Q: What chemical problem does this site pose for an antibody?

A: The target, a polymer-forming cytoskeletal protein from Planctomycetota, presents a face built mostly of β-strands. Acidic, basic and amide side chains lie among glycines and small hydrophobic residues, so a binder has to cover the surface closely while accommodating polar groups that would otherwise face water.

Q: We start from an antibody Fv, numbered sequentially along each chain.

The target is: MAENSGGNTVIGSDASFKGEITFEGAMRVDGKFEGKIHSKGKLSLGRTAEIQAEVNAAHVTIEGGFRGQVSAQDRVEIAATARVQGDIRSTKLVVAEGATLVGNVNVSPDALKGSAPVNPQQPRPPEPPRR

The starting design is: VH: QVQLVQSGSELKKPGASVKVSCKASGYNFKFFNINWVRQAPGQGLEWMGWIGPSWGEATYAQGFTGRFVFSLDTSVSTAYLQISSLKAEDTAVYYCARDSESKDDPFDLYLGLGVWGQGTTVTVSS VL: DIQMTQSPSTLSASVGDRVTITCRASQSIGDALAWYQQKPGKAPKLLIYKASTLESGVPSRFSGSGSGTEFTLTISSLQPDDFATYYCQQVRYLPWTFGQGTKLEIK

A model of the two together, with the target as the first chain:
Amino acid sequence: MAENSGGNTVIGSDASFKGEITFEGAMRVDGKFEGKIHSKGKLSLGRTAEIQAEVNAAHVTIEGGFRGQVSAQDRVEIAATARVQGDIRSTKLVVAEGATLVGNVNVSPDALKGSAPVNPQQPRPPEPPRR
Amino acid sequence: QVQLVQSGSELKKPGASVKVSCKASGYNFKFFNINWVRQAPGQGLEWMGWIGPSWGEATYAQGFTGRFVFSLDTSVSTAYLQISSLKAEDTAVYYCARDSESKDDPFDLYLGLGVWGQGTTVTVSS
Amino acid sequence: DIQMTQSPSTLSASVGDRVTITCRASQSIGDALAWYQQKPGKAPKLLIYKASTLESGVPSRFSGSGSGTEFTLTISSLQPDDFATYYCQQVRYLPWTFGQGTKLEIK
Repeated sequence: MAENSGGNTVIGSDASFKGEITFEGAMRVDGKFEGKIHSKGKLSLGRTAEIQAEVNAAHVTIEGGFRGQVSAQDRVEIAATARVQGDIRSTKLVVAEGATLVGNVNVSPDALKGSAPVNPQQPRPPEPPRR
Repeated sequence: QVQLVQSGSELKKPGASVKVSCKASGYNFKFFNINWVRQAPGQGLEWMGWIGPSWGEATYAQGFTGRFVFSLDTSVSTAYLQISSLKAEDTAVYYCARDSESKDDPFDLYLGLGVWGQGTTVTVSS
Repeated sequence: DIQMTQSPSTLSASVGDRVTITCRASQSIGDALAWYQQKPGKAPKLLIYKASTLESGVPSRFSGSGSGTEFTLTISSLQPDDFATYYCQQVRYLPWTFGQGTKLEIK
């Protein structure tokens, strides 16, 4: 049984935000957001949302426009109205009929573990091709 | 203002390696894939794949899953194509390209490749 | 993989002509079709996306139509600057694929 977080954070459809936000429980964004979002909780990006962000959360639901990257420990849900471009890492991914998803996807029980790129500024030497 | 500028042309012998750079400017590099497109002499365009801007995740078209490696350096907004064990048939112009954007809907999809580098000619001859 | 077949492979025409280039997909791609112009020694230039939407800065004499499997690029009154090679590309399903090209030559 999940514990309630108490209050929820909402960025309304008439709002525009650029920056970094951290929240504990749940947040819904219906407006414009550019930047970084960090949480151990749930993020909901509503139908009117226009998001360009690096997102880390436990659970991410996307109903609107999204460009960037999502790392979700538990789940990413992409609703029928969503238009998503970018990279997704999660243990689960649910894509509703009608959704659009273009990008790189890594979904597995251990997608967020281990061999993430060590430094994107200095990529590792390529390994020899296998036969 | 949005630009992709590639490194200069290369002349190589078979068996060598080459690394082509593609420096991006005028947009937020972290929000768009970089595509690579090959054009052999006198031939058409061939999509090689793309690399996402975050964790080194790349998608390669079939036929490019071996000696071709895409990489990034986000600190300098630069993508790279490395080709190892060069063969004569790797002689081509290599382009980097970014997805287009719609002014009316910045999250519209399936728009094709609106921004192109100038191309890098790689010549492999003995 | 979705095969994209252009016709004709080569087209000869005069300035002022109306020209049409056809692109056929081996399966439906909806409207996810782009057209490019390429001149010798230069990168391709996007002309049209989503089958019929003109890219910013592209002259209005260019137009595109079609959906599903059949698409056309039309130049209503050919100008000297329009002699080039034209490519279609489907961008609906990976891998993205180009047509083989249509070379438009002066008659």

How are changes judged?

A: Each variant is compared with the reference, the best design up to that point. The structures and the effect of every swap are inferred by computation, not measured.

Q: Heavy-chain Asp108, in CDR-H3, only grazes target Arg83. What does D108Y do?

A: It is predicted to be very damaging, and no reliable binding pose emerges. So faint a contact does not explain the loss. Perhaps the loop needs aspartate for its shape, or has no room for a ring.

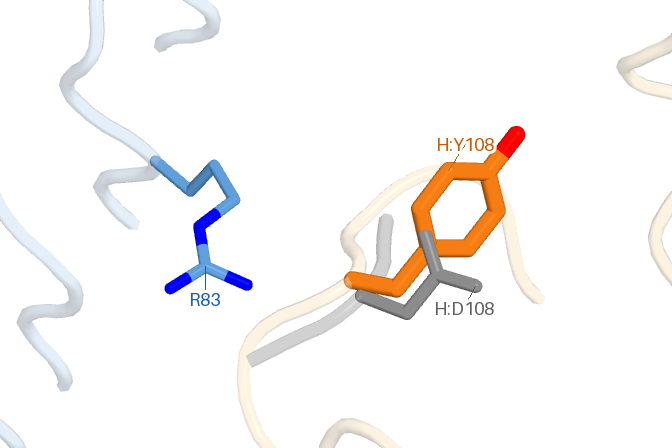
Heavy-chain D108Y near target Arg83, with the old side chain gray, the new one orange and target residues blue. These views use one predicted model apiece and draw its polar contacts as dashes; the text follows the consensus of the predictions, so the two can differ.

Q: Heavy-chain Trp55, in CDR-H2, lies against target Gln69, Ser71, Asp87 and Arg89. How does W55S fare?

A: It scores far below the reference, and the complex cannot be modelled with confidence. Serine probably cannot replace the broad indole ring, which spans neighboring target strands.

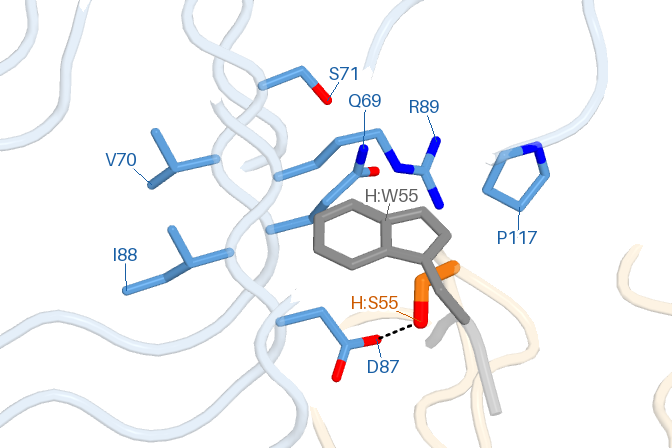
Heavy-chain W55S with target Gln69, Ser71, Asp87 and Arg89.

Q: And W55V, putting valine against those same target residues?

A: This too is expected to hurt badly, again leaving the pose uncertain. Valine is hydrophobic but short, which suggests that the patch needs tryptophan's reach and flat surface as well.

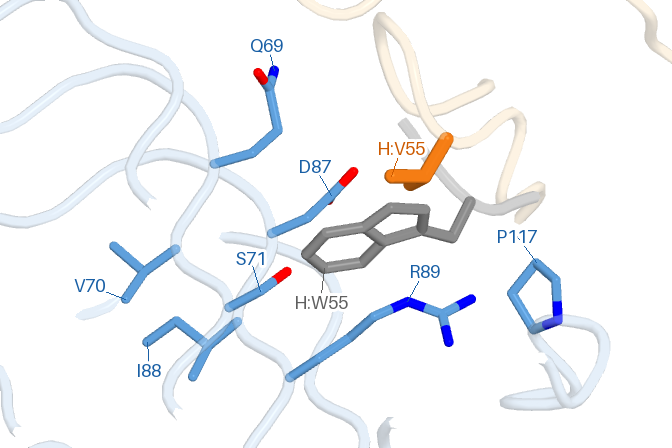
Heavy-chain W55V with target Gln69, Ser71, Asp87 and Arg89.

Q: Heavy-chain Phe107, in CDR-H3, rests on target Glu50, Ile51, Gln52, Gly65, Phe66 and Arg67. What about F107L?

A: The calculation strongly disfavors it and settles on no dependable arrangement. Glycine leaves the target backbone exposed, and a flat ring can probably lie over it more closely than leucine's forked tip.

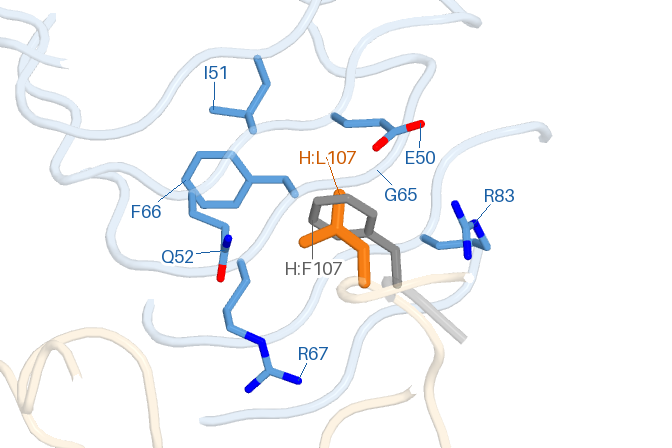
Heavy-chain F107L with target Glu50, Gln52, Gly65, Phe66 and Arg67.

Q: Heavy-chain Gly52 brushes target Asp87 and Asn104. What happens with G52S?

A: The variant is a much poorer predicted binder, with no trustworthy pose. Even a small side chain may crowd this spot, or CDR-H2 may need a backbone conformation that glycine adopts more easily.

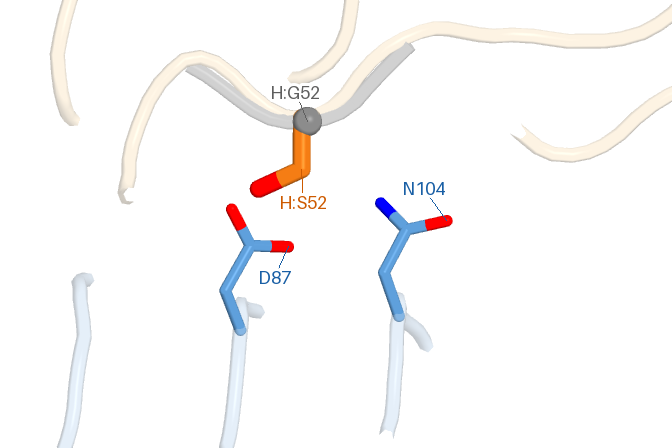
Heavy-chain G52S, laid onto the earlier design's pose, with target Asp87 and Asn104.

Q: Back at heavy-chain Phe107, over the target patch around Gly65, how does F107I compare?

A: It scores well below the reference, and its placement is unresolved. Leucine and isoleucine both fall short, so the aromatic ring's shape seems to matter beyond simple hydrophobicity.

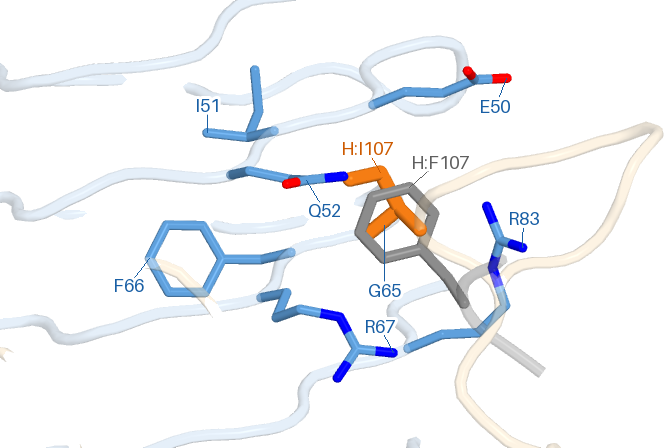
Heavy-chain F107I with target Glu50, Gln52, Gly65, Phe66 and Arg67.

Q: Heavy-chain Asn33, in CDR-H1, makes only glancing contact with target Asp87, Gly103 and Asn104. What is the effect of N33L?

A: It is predicted to be advantageous and becomes the reference. Leucine settles against target Val102 and Gly103. The pose shifts, and heavy-chain Phe31 loses its backbone hydrogen bond to target Arg67. The likely gain is that a nonpolar side chain now covers a nonpolar patch that the amide hardly used.

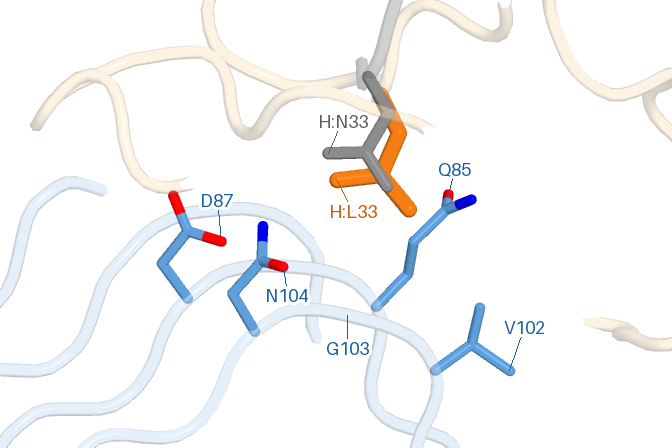
Heavy-chain N33L with target Asp87, Val102, Gly103 and Asn104.

Q: Heavy-chain Ser54 touches target Gln69 and hydrogen-bonds to it. What comes of S54G?

A: The calculation favors it, so the reference now carries N33L/S54G. The glycine makes a backbone hydrogen bond to target Asp87 in place of serine's bond to Gln69. Removing the side chain plausibly lets the loop turn or approach so that its backbone meets the carboxylate.

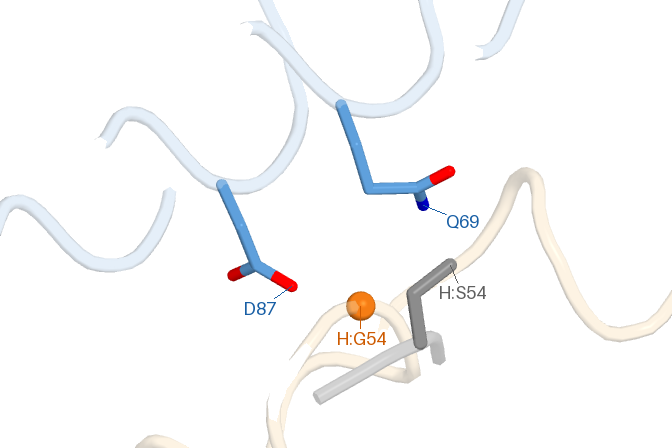
Heavy-chain S54G with target Gln69 and Asp87.

Q: In this reference, heavy-chain Trp55 also reaches target Ile88, besides Gln69, Ser71, Asp87 and Arg89. How does W55S do here?

A: It is expected to hurt, though less severely than in the starting design. Serine touches and hydrogen-bonds to target Asp87 but gives up the rest of the patch. The pose moves: heavy-chain Tyr110 gains contact with target Val102, while heavy-chain Gly54 and Glu57 lose their bonds to target Asp87 and Asn106. One polar contact apparently cannot repay the ring's lost coverage.

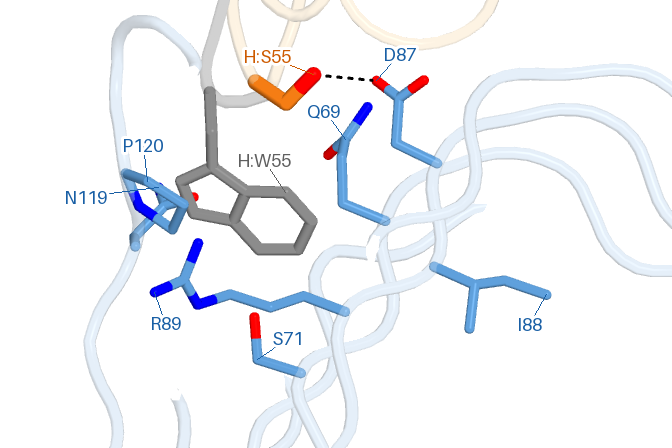
Heavy-chain W55S with target Gln69, Ser71, Asp87, Ile88 and Arg89.

Q: Heavy-chain Lys103 has no persistent contact with the target. Does reversing its charge with K103E matter?

A: The swap is predicted to be tolerated, scoring about level with the reference, which is kept. Glutamate finds no lasting partner either, so charge at this position seems to matter little.

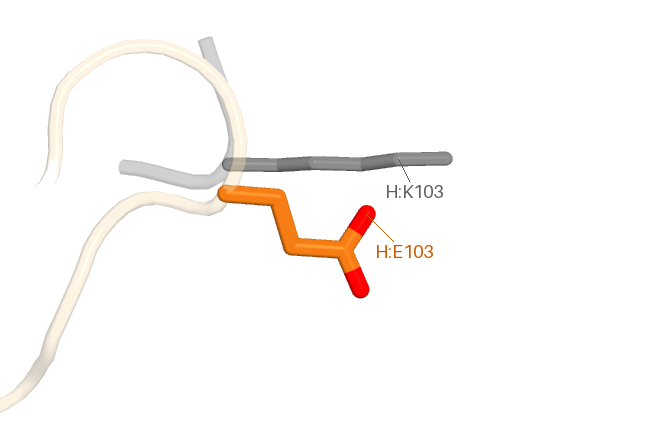
Heavy-chain K103E, with no target residue close enough to be drawn.

Q: Heavy-chain Glu57 lies against target Asn104, bonds to it through its own backbone, and also hydrogen-bonds to target Asn106. What about E57Q?

A: The calculation is essentially indifferent, and glutamate stays. Glutamine keeps the Asn104 contacts and trades the Asn106 bond for one to the backbone of Asn104. Heavy-chain Tyr110 picks up target Val102, while heavy-chain Asp99 loses its bond to target Gln85. The changes may cancel, and the negative charge appears dispensable.

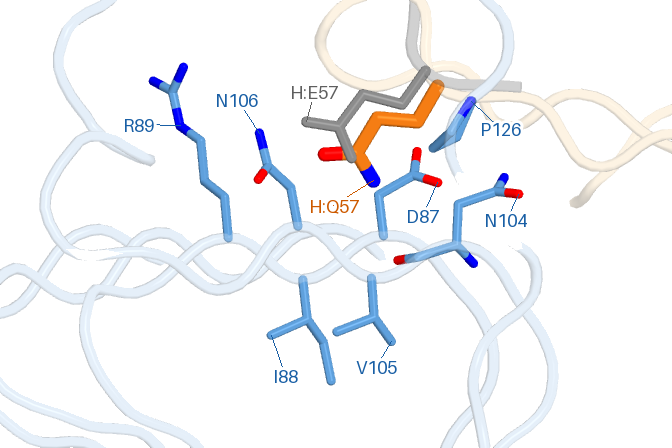
Heavy-chain E57Q with target Arg89, Asn104 and Asn106.

Q: Heavy-chain Leu109 nestles against target Arg83, Gln85 and Thr100. How does L109Y turn out?

A: It is a poorer predicted binder. Tyrosine keeps only the Thr100 contact. Heavy-chain Glu57 gains a salt bridge to target Arg89, but heavy-chain Gly54 loses its bond to target Asp87. The longer, rigid ring probably cannot sit where compact leucine does.

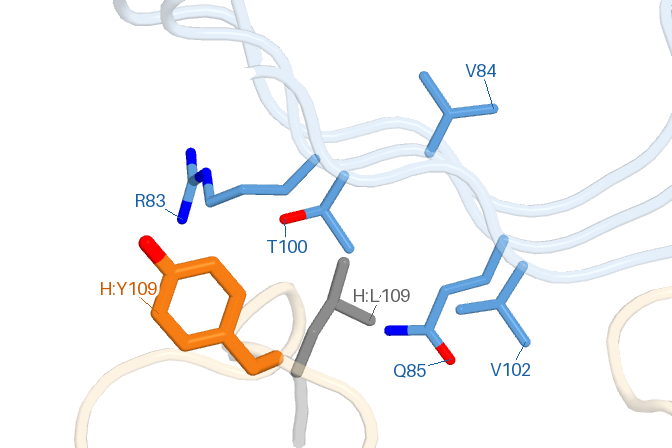
Heavy-chain L109Y with target Arg83, Gln85 and Thr100.

Q: Heavy-chain Asp99 hydrogen-bonds to target Gln85. What follows from D99S?

A: The variant scores far below the reference. Serine has no stable target contact. Heavy-chain Leu109 gains target Val102, but heavy-chain Gly54 loses its Asp87 bond and Trp55 leaves target Ile88. Aspartate may both reach Gln85 and brace the surrounding loops, since its bond alone also disappears in the neutral E57Q variant.

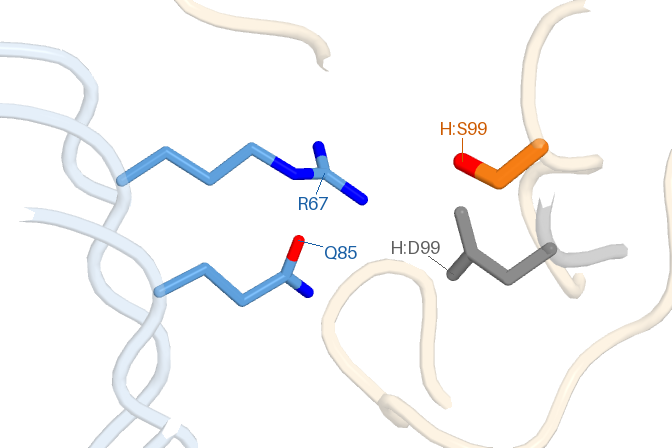
Heavy-chain D99S with target Arg67 and Gln85.

Q: Returning to heavy-chain Leu109, against target Arg83, Gln85 and Thr100, what does L109R do?

A: It is predicted to be highly damaging. Like tyrosine, arginine retains only Thr100. Heavy-chain Asp108 gains a backbone bond to target Gln85, but heavy-chain Asp99 loses its bond there and Tyr110 leaves target Thr100. Heavy-chain Lys30 also comes close to the like-charged target Lys36. Poor fit probably explains both swaps at this position, with positive charge near target Arg83 a possible extra cost.

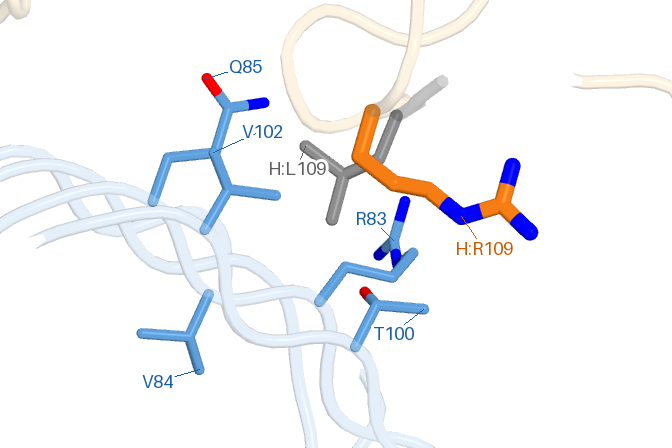
Heavy-chain L109R with target Arg83, Gln85 and Thr100.

Q: Heavy-chain Phe31 contacts target Glu34, Gln52, Ala53 and Arg67. What does adding a hydroxyl with F31Y bring?

A: The calculation disfavors it. Tyrosine keeps those contacts and hydrogen-bonds to the backbone of target Gln52. Heavy-chain Leu33 and Leu109 gain contact with target Gln85 and Val84, respectively, and heavy-chain Glu57 forms a salt bridge to target Arg89. These gains do not explain the result, though taking the hydroxyl out of water may cost more than its bond returns.

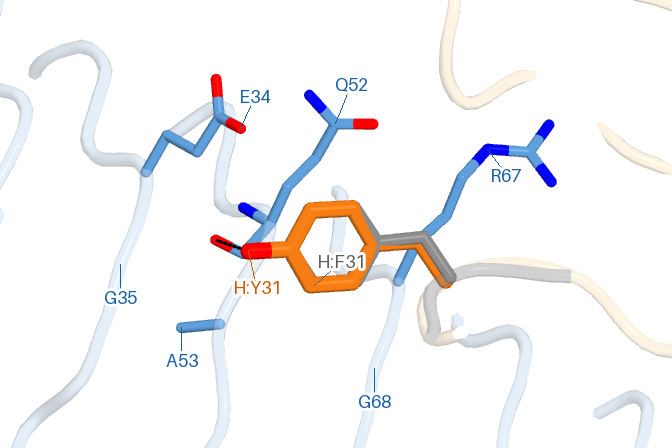
Heavy-chain F31Y with target Glu34, Gln52, Ala53 and Arg67.

Q: Heavy-chain Leu33 covers target Val102 and Gly103. How does L33V compare?

A: It is expected to hurt. Valine still touches Val102 and makes a backbone hydrogen bond to target Gln85, but no longer reaches Gly103. Heavy-chain Leu109 gains target Val84 and Val102, and heavy-chain Tyr110 also gains Val102. Taken with asparagine's showing, this suggests that the position needs both nonpolar character and leucine's length.

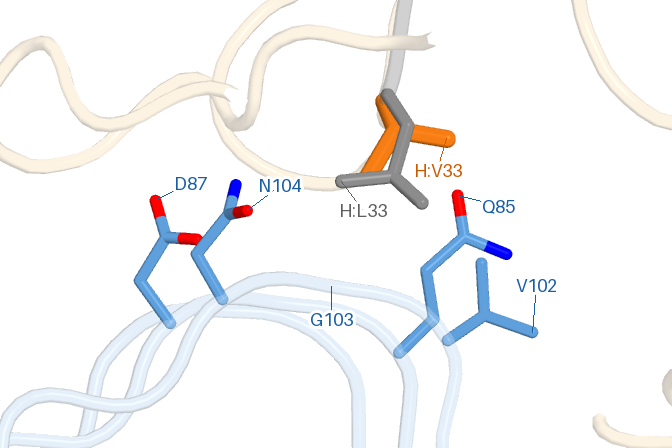
Heavy-chain L33V with target Gln85, Val102 and Gly103.

Q: Heavy-chain Tyr110 leans on target Thr100. What is the outcome of Y110L?

A: It scores above the reference and is carried forward. Leucine keeps the Thr100 contact, while heavy-chain Leu33 gains target Gln85 and heavy-chain Leu109 gains target Val84. A smaller side chain may let its neighbors settle closer. However, the same additions appear with the disfavored F31Y, so they are not a full explanation.

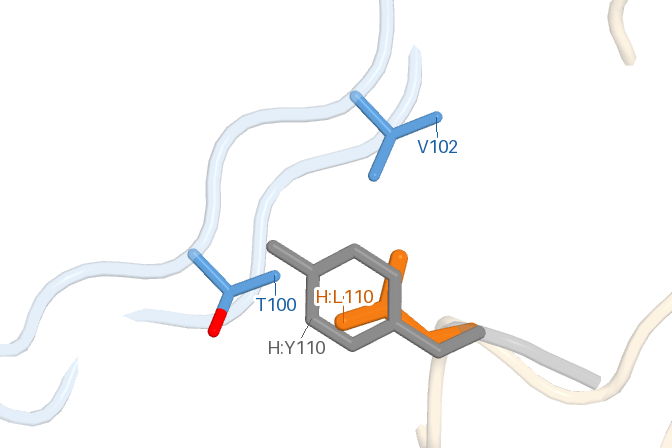
Heavy-chain Y110L with target Thr100 and Val102.

Q: Which design is best overall?

A: The one with heavy-chain N33L/S54G/Y110L and an unchanged light chain. It is a far better predicted binder than the start, and its interface is modelled with confidence.

Its sequence is: VH: QVQLVQSGSELKKPGASVKVSCKASGYNFKFFLINWVRQAPGQGLEWMGWIGPGWGEATYAQGFTGRFVFSLDTSVSTAYLQISSLKAEDTAVYYCARDSESKDDPFDLLLGLGVWGQGTTVTVSS VL: DIQMTQSPSTLSASVGDRVTITCRASQSIGDALAWYQQKPGKAPKLLIYKASTLESGVPSRFSGSGSGTEFTLTISSLQPDDFATYYCQQVRYLPWTFGQGTKLEIK

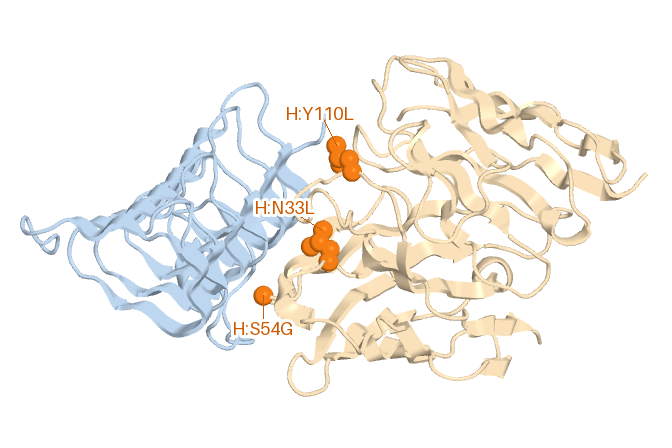
The whole final complex, target pale blue and binder pale orange, with side chains that differ from the start as orange spheres.

Q: What does this target want from a binder?

A: The predictions favor large heavy-chain aromatics lying across the strands: Trp55 over target Gln69, Ser71 and Asp87 through Arg89, and Phe107 over the patch around target Gly65. Heavy-chain Phe31, beside target Gln52 and Arg67, does better without a hydroxyl.

Leucine is favored at heavy-chain 33, over target Val102 and Gly103, at 109, beside target Arg83 and Gln85, and at 110, against target Thr100. Glycine is preferred to serine at heavy-chain 52 and 54, and aspartate to the replacements tried at 99 and 108.

The model also pairs heavy-chain Lys30 with target Glu54, heavy-chain Asp105 with target Arg83, and heavy-chain Trp50 and Thr59 with target Asn104, though no variant tests these. Heavy-chain 57 tolerates glutamine, and 103 a reversed charge.

The calculation argues against shrinking the aromatics at heavy-chain 55 and 107, shortening Leu33, or putting a bulky or positive side chain at 109. It also warns against trusting an extra hydrogen bond or salt bridge, since several variants gain one and are still poorer predicted binders.